Nanobody substitutions against a ribonuclease P protein component

The target is the ribonuclease P protein component from Halieaceae, possibly one domain of it: MTDSKQDSSFGRHKRLLTKSDYQHVFDNAPFKASSQSFLLLAKPSLGDTSRLGLVIAKKHIKTAVGRNRVKRQARELFRCQKEGALPLDMILLARSGAGSLDTKFIRIAITKMIEKVQTQASRNVSEHRKANASVAD
The binder is a nanobody, and residues are numbered sequentially along each chain as shown; its starting sequence is: EVQLVESGGGLVQAGESLRLSCAASGSLSGLFMIGWYRQPPGKQREGVAAIYLGYMIWYAESVKGRFAISKANAKNTVYLQMNSLRPEDTAVYYCKVHLIRPLYWGQGTQVTVSS

Computed backbone of the complex, before any changes:
Amino acid sequence: MTDSKQDSSFGRHKRLLTKSDYQHVFDNAPFKASSQSFLLLAKPSLGDTSRLGLVIAKKHIKTAVGRNRVKRQARELFRCQKEGALPLDMILLARSGAGSLDTKFIRIAITKMIEKVQTQASRNVSEHRKANASVAD
Amino acid sequence: EVQLVESGGGLVQAGESLRLSCAASGSLSGLFMIGWYRQPPGKQREGVAAIYLGYMIWYAESVKGRFAISKANAKNTVYLQMNSLRPEDTAVYYCKVHLIRPLYWGQGTQVTVSS
Repeated sequence: MTDSKQDSSFGRHKRLLTKSDYQHVFDNAPFKASSQSFLLLAKPSLGDTSRLGLVIAKKHIKTAVGRNRVKRQARELFRCQKEGALPLDMILLARSGAGSLDTKFIRIAITKMIEKVQTQASRNVSEHRKANASVAD
Repeated sequence: EVQLVESGGGLVQAGESLRLSCAASGSLSGLFMIGWYRQPPGKQREGVAAIYLGYMIWYAESVKGRFAISKANAKNTVYLQMNSLRPEDTAVYYCKVHLIRPLYWGQGTQVTVSS
């Protein structure tokens, strides 16, 4: 994946940019994962690649340093998704207490949530195909 | 392996309708997405409408309310009903299928809308 090295590290095509982009995912997101400190919502992406949006509110993480730390970890882990991952638009929301987590635990939580929504998407595809076959469209 | 054949394109006047068809042959095991993209003259390919997970429908903002996507599962065919066509809808329209692993494109069908 050579273009990710030089792909603007700020890649606009990998981010949810507008209120409409965020609302699209919020509306009936079929895939969800949660932990004590985070919520991840996911919906199939319009493009061939996944996109990430962040809702890291001051009311949940009081300091800018804490908010930026979570944002940095989320973006890094999002970029490191395995080859063959389904293209999902994702929103990571912080809950109260997320800013007090050690970086190691932030990374573990986000990694597990990303894996969970990808697994949900893959299972949903398999189960929907099976249901269609048995109904005889 | 999946092959996609688009049809239904042509020349129409603004305000008229067209219906595009995309017939898929081969196995659609693990179907994540099937839908339509278009490439206007001199522009990059853009999404138009899609069905995700066999039921979740999405439309580009520019076509909402004018275009309707549907799928005939028994025929392995997806349709794009395009109403109230405008000159800016002029493009080569492509069918696209995304399975869990492979991604497939059709050859495209030309739609030209004259004023």
All structures here are computed, and each verdict on binding rests on how the interface scores in a predicted structure, not on a measurement.

1. Suppose the starting nanobody, the first incumbent, takes the double substitution Phe32Tyr/Leu53Ala, with one change in CDR1 and one in CDR2. Does it gain or lose? The pair underperforms the incumbent in silico, so the starting design stays in place. In that design, the binder's Phe32 packs against target residues Pro44, Leu86, Pro87, Leu88 and Val125. Its Leu53 packs on Phe31 and Pro44, while the backbone of Leu53 hydrogen-bonds to His128. With the pair in place, the model no longer settles on a trustworthy placement, so the new contacts can't be read. Alanine's small side chain probably fills less of the space beside Phe31 and Pro44, but this trial can't divide the blame between the two changes.

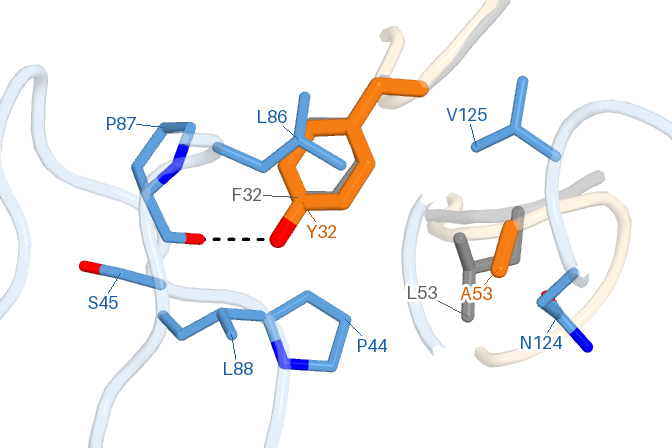
Close-up of Phe32Tyr/Leu53Ala, with the old side chains in gray, the new ones in orange and the target's residues, including Pro44, Leu86, Pro87 and Val125, in blue. The close-ups each come from a single predicted structure, whose polar contacts are dashed; the text follows the consensus of the predictions, so the two can differ.

2. What does Met56Tyr, a single substitution in CDR2, do to the starting design? It is predicted to impair binding, and the incumbent is kept. The binder's Met56 lies against Pro30, Lys43 and Pro44 of the target. Once tyrosine replaces it, the predicted complex is too uncertain to show what the ring touches. One inference is that the bulky, rigid ring fits this spot less well than methionine's slim, flexible chain.

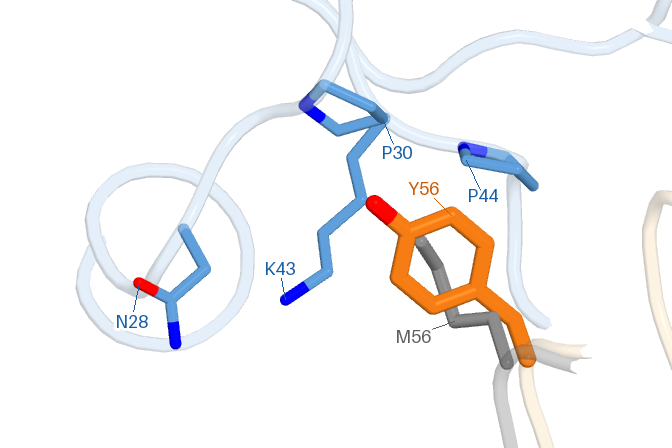
Close-up of Met56Tyr beside the target's Asn28, Pro30, Lys43 and Pro44.

3. Next to it in CDR2 sits Tyr55. How does the incumbent fare with Tyr55Ala? It becomes a poorer predicted binder, and tyrosine remains. This is less obvious from the contacts, because the binder's Tyr55 makes only light contact with the target's Pro30 and Asn124. The alanine version gives no reliable placement to compare. Perhaps the bulk of the tyrosine ring matters here, though such slight contacts don't establish that.

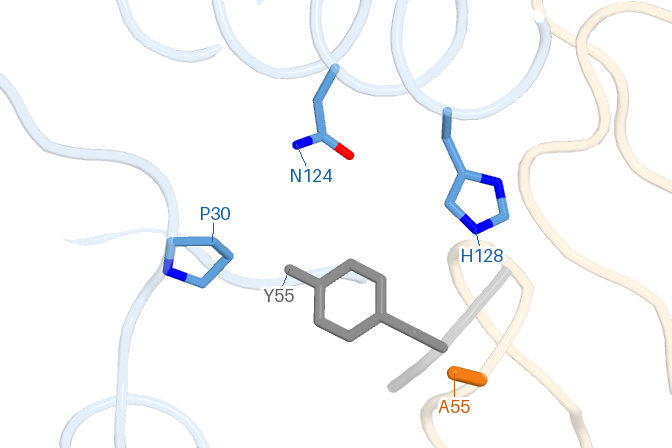
Close-up of Tyr55Ala near the target's Pro30, Asn124 and His128.

4. Can the CDR1 position 32 accept proline, as Phe32Pro? In silico the variant underperforms the incumbent, which therefore still has its phenylalanine. That side chain packs on a group of mostly hydrophobic target residues: Pro44, Leu86, Pro87, Leu88 and Val125. With proline, the model can't place the partners with confidence. A plausible reason is the loss of the aromatic ring that covers this group.

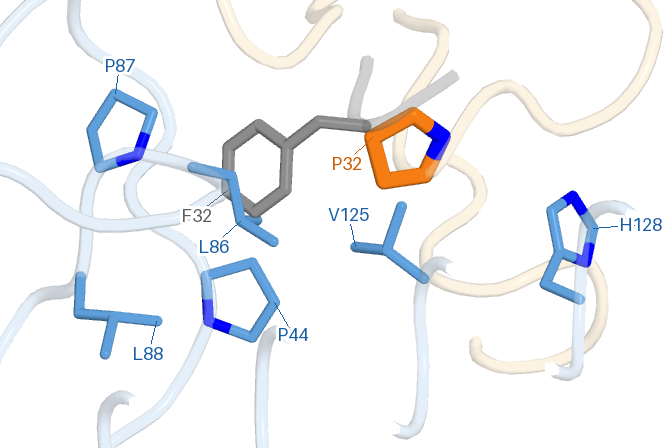
Close-up of Phe32Pro by the target's Pro44, Leu86, Pro87, Leu88, Val125 and His128.

5. What if two neighbors in CDR2 both become phenylalanine, as Tyr52Phe/Leu53Phe? The double variant outperforms the starting design in silico and becomes the incumbent, so both substitutions are carried forward. Before, the binder's Tyr52 packed on Pro44 and Ser45, and its side chain hydrogen-bonded to the backbone of Ser45. Phe52 gives up that bond but keeps the packing and adds Leu46. Leu53 had packed on Phe31 and Pro44, with a backbone hydrogen bond to His128; Phe53 loses the bond but reaches Asn124 and Val125 as well. Elsewhere, Tyr55 gains a hydrogen bond to Asn124, while Phe32 loses Leu88 and Met56 loses Lys43. Broader hydrophobic packing may outweigh the lost hydrogen bonds, but the trial doesn't show which phenylalanine matters more.

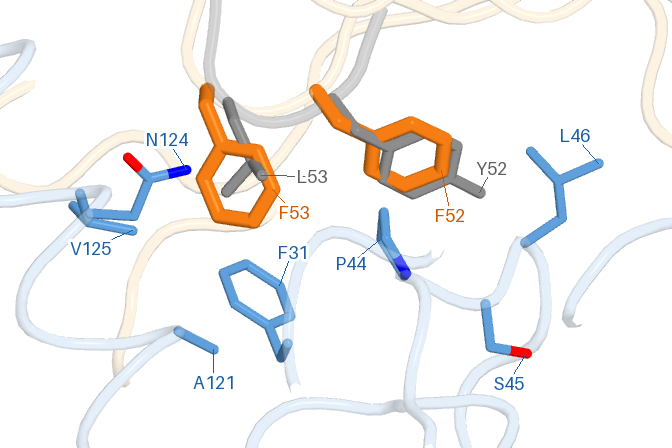
Close-up of Tyr52Phe/Leu53Phe with the target's Phe31, Pro44, Ser45, Leu46, Asn124 and Val125.

6. In this new incumbent, is a polar side chain tolerated in CDR1, as Phe32Gln? The substitution is predicted to impair binding and is not kept. The binder's Phe32 now packs on Pro44, Leu86, Pro87 and Val125 of the target, whereas Gln32 retains only Leu86 and Val125. Phe52, Phe53 and His98 each pick up packing on Leu86, but the hydrogen bond from Tyr55 to Asn124 disappears. A likely cause is that glutamine, polar and without a ring, covers this hydrophobic surface poorly.

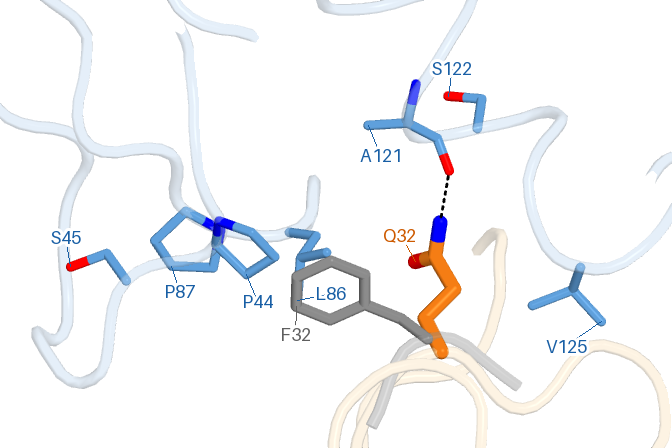
Close-up of Phe32Gln at the target's Pro44, Leu86, Pro87, Ser122 and Val125.

7. Would a hydrophobic but non-aromatic residue serve better at the same position, as Phe32Leu? The answer is a much poorer predicted binder than the incumbent, which keeps Phe32. The phenylalanine's neighbors are again the target's Pro44, Leu86, Pro87 and Val125, and the leucine variant has no dependable predicted placement from which to list replacements. Since leucine is itself hydrophobic, the inference is that greasiness alone isn't enough and the aromatic ring counts.

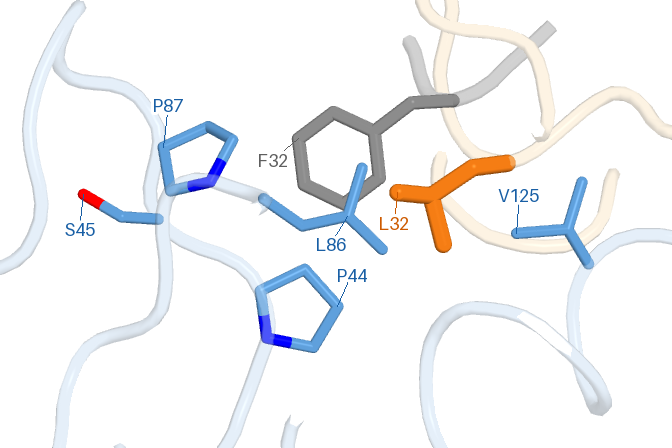
Close-up of Phe32Leu with the target's Pro44, Ser45, Leu86, Pro87 and Val125.

8. At the far end of CDR2, what follows from exchanging a large aromatic residue for an acidic one, Trp58Glu? The variant is a better predicted binder than the incumbent and takes its place, with Glu58 carried forward. The binder's Trp58 had packed on the target's His24 and Leu46. Glu58 gives up the packing and forms a hydrogen bond to His24 instead. A charged, polar side chain may simply suit the polar histidine better than a broad hydrophobic one does.

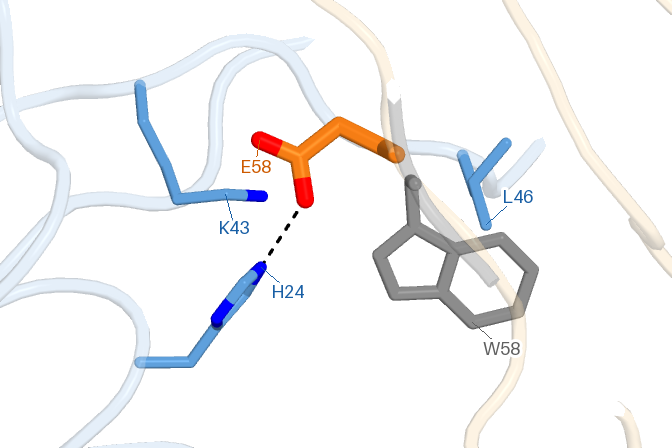
Close-up of Trp58Glu beside the target's His24, Lys43 and Leu46.

9. How much rests on the side chain at position 53 in CDR2, if Phe53Gly removes it? In silico the glycine variant falls far below the incumbent, so Phe53 remains. The phenylalanine packs on Phe31, Pro44, Asn124 and Val125 of the target. Gly53 has only a hydrogen bond from its backbone to His128. That bond evidently doesn't make up for the lost packing in the prediction, which suggests that a sizeable side chain is needed here.

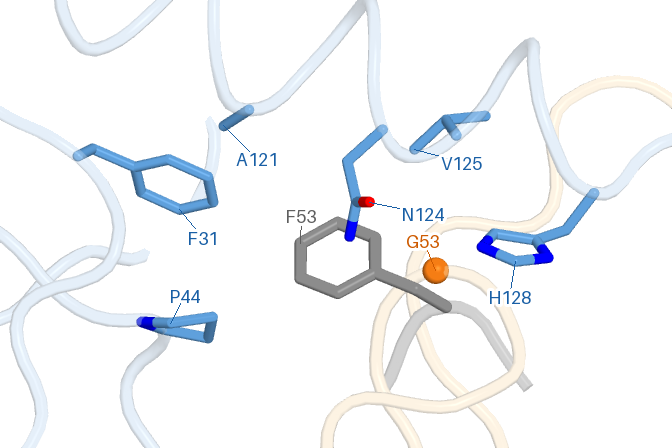
Close-up of Phe53Gly near the target's Phe31, Pro44, Asn124, Val125 and His128.

10. In CDR1, does the branching of an aliphatic side chain matter, as tested by Leu31Ile? The two versions are predicted to bind about equally well, and the incumbent keeps Leu31. Either residue only grazes the target's Val125. Leucine and isoleucine are similar in size and hydrophobicity, so a small effect from such light contact is unsurprising.

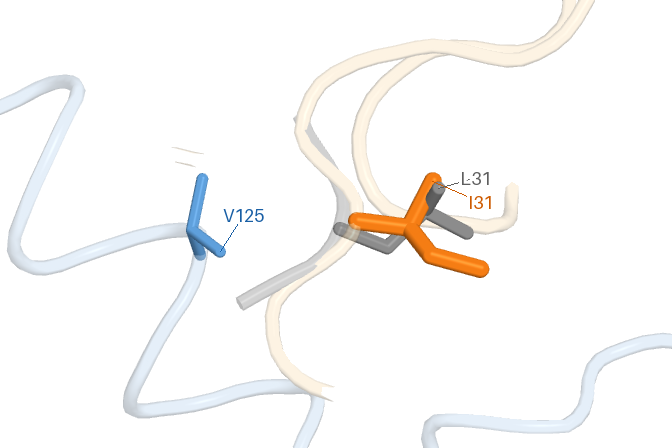
Close-up of Leu31Ile by the target's Val125.

11. A similar swap, in the other direction, can be made in CDR3: what does Ile100Leu do? This one is predicted to improve binding, and the variant becomes the incumbent with Leu100 in place. Yet the binder's residue 100 packs on the same three target residues before and after, Leu86, Ser122 and Val125, and the framework residue Tyr37 even loses its packing on Leu46. The listed contacts therefore don't explain the gain; a slightly better fit of leucine's shape is possible but unproven.

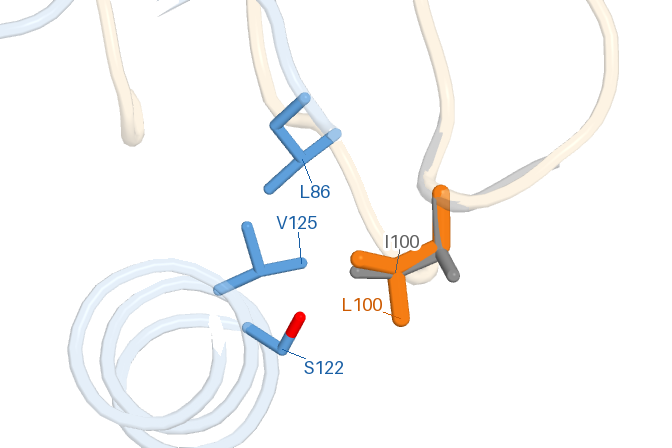
Close-up of Ile100Leu with the target's Leu86, Ser122 and Val125.

12. With Leu100 present, how does the CDR1 pair Leu31Ile/Phe32Tyr compare? It scores level with the incumbent, which is left unchanged. The binder's Leu31 now packs on the target's Asn132, while Ile31 makes only light contact with Val125 and Asn132. Tyr32 preserves all of Phe32's packing, on Pro44, Leu86, Pro87 and Val125, and its side chain adds a hydrogen bond to the backbone of Pro87. Tyr37 also regains Leu46. Tyrosine keeps the aromatic ring, which may be why this pair holds up, but the extra bond brings no predicted advantage.

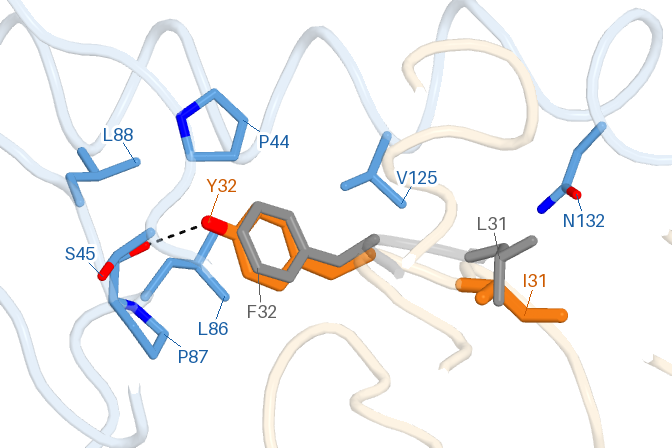
Close-up of Leu31Ile/Phe32Tyr around the target's Pro44, Leu86, Pro87, Val125 and Asn132.

13. What if the CDR1 change is paired with one in CDR3, as Leu31Ile/His98Gln? Again there is no clear predicted difference, and neither substitution is adopted. Ile31 loses the packing on the target's Asn132 and just touches Val125. Gln98 packs on Pro87, exactly as His98 does, and the binder's Ser29 gains a hydrogen bond to Arg129. The preserved contact with Pro87 fits the flat result, suggesting that this spot doesn't depend on histidine in particular.

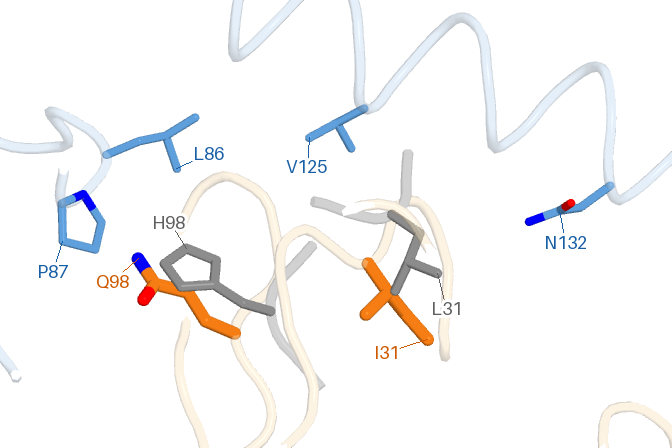
Close-up of Leu31Ile/His98Gln near the target's Leu86, Pro87, Val125 and Asn132.

14. And Leu31Ile by itself, now that Leu100 is in the incumbent? The substitution makes next to no predicted difference, and Leu31 stays. Ile31 still packs on the target's Asn132 and adds a hydrogen bond from its own backbone to that residue, while Tyr37 regains its packing on Leu46. These extra contacts don't translate into a better prediction. The close similarity of the two side chains is the simplest explanation.

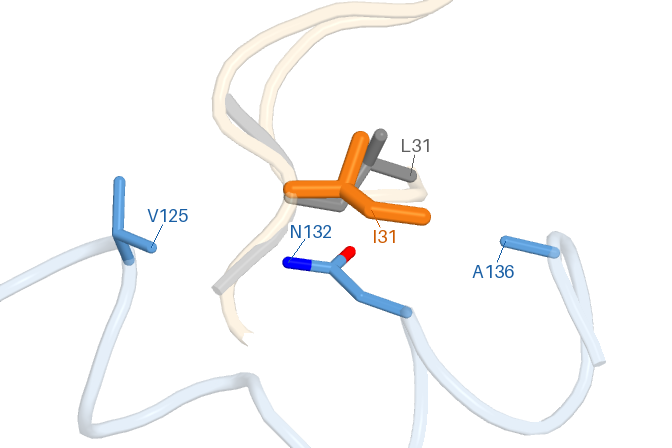
Close-up of Leu31Ile by the target's Val125, Asn132 and Ala136.

15. Finally for CDR1 and CDR2 together, what does Phe32Val/Phe53Arg do? The pair is a far poorer predicted binder than the incumbent, which keeps both phenylalanines. Val32 packs only on the target's Leu86, and Arg53 swaps packing on Phe31, Pro44, Asn124 and Val125 for a hydrogen bond to Ser126. The whole predicted pose shifts: Tyr37 and Glu58 gain packing on Leu46, but Tyr55 loses its hydrogen bond to Asn124, His98 loses Pro87 and Leu100 loses Ser122. Losing two aromatic rings from a largely hydrophobic surface is the likely reason, though the trial doesn't separate their shares.

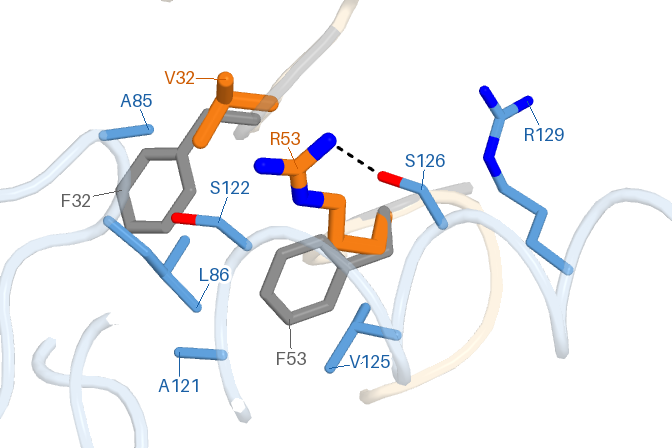
Close-up of Phe32Val/Phe53Arg, with the old binder laid onto the new pose, near the target's Leu86, Val125, Ser126 and Arg129.

The best design overall is the incumbent set in trial 11, which carries Tyr52Phe, Leu53Phe, Trp58Glu and Ile100Leu. It is a far better predicted binder than the starting nanobody, and its interface is modelled with confidence. Its sequence is: EVQLVESGGGLVQAGESLRLSCAASGSLSGLFMIGWYRQPPGKQREGVAAIFFGYMIEYAESVKGRFAISKANAKNTVYLQMNSLRPEDTAVYYCKVHLLRPLYWGQGTQVTVSS

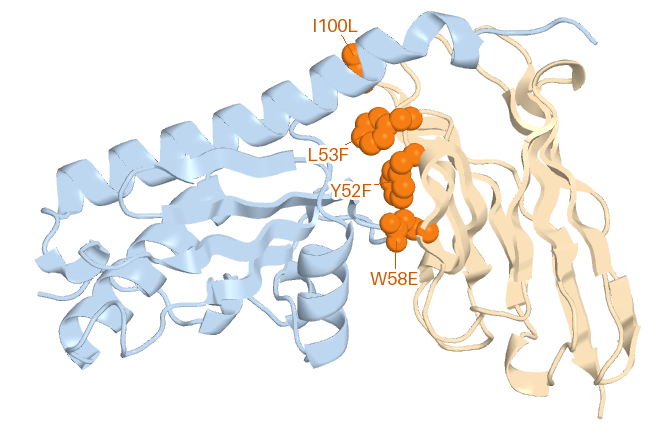
The whole final complex, with the target in pale blue, the binder in pale orange and the side chains that differ from the start as orange spheres.

What does this target want from a binder? The predictions favor aromatic side chains at the center. At position 32, phenylalanine covers Pro44, Leu86, Pro87 and Val125; proline, glutamine and leucine all do worse, while tyrosine is tolerated when paired with Leu31Ile. At position 53, phenylalanine reaches Phe31, Pro44, Asn124 and Val125. Glycine there is strongly disfavored, and alanine and arginine appear only in losing pairs, so the evidence against them is less direct. Phe52 belongs to a favorable pair, but its own share is unknown.

Around that center, the needs differ. Position 58 favors glutamate over tryptophan: in the final model it hydrogen-bonds to His24 and forms a salt bridge with Lys43. Position 55 favors tyrosine over alanine, and there it bonds to Asn124 and packs on His128. Position 56 favors methionine over tyrosine, against Pro30 and Pro44. Position 100 favors leucine over isoleucine, for reasons the contacts leave open. Position 31 accepts either of those two, and position 98 seems to accept histidine or glutamine. Lys96 forms a salt bridge with Asp48, but no trial tests it.

What the predictions advise against is stripping the rings from positions 32 and 53, or counting hydrogen bonds as a substitute for the packing they provide.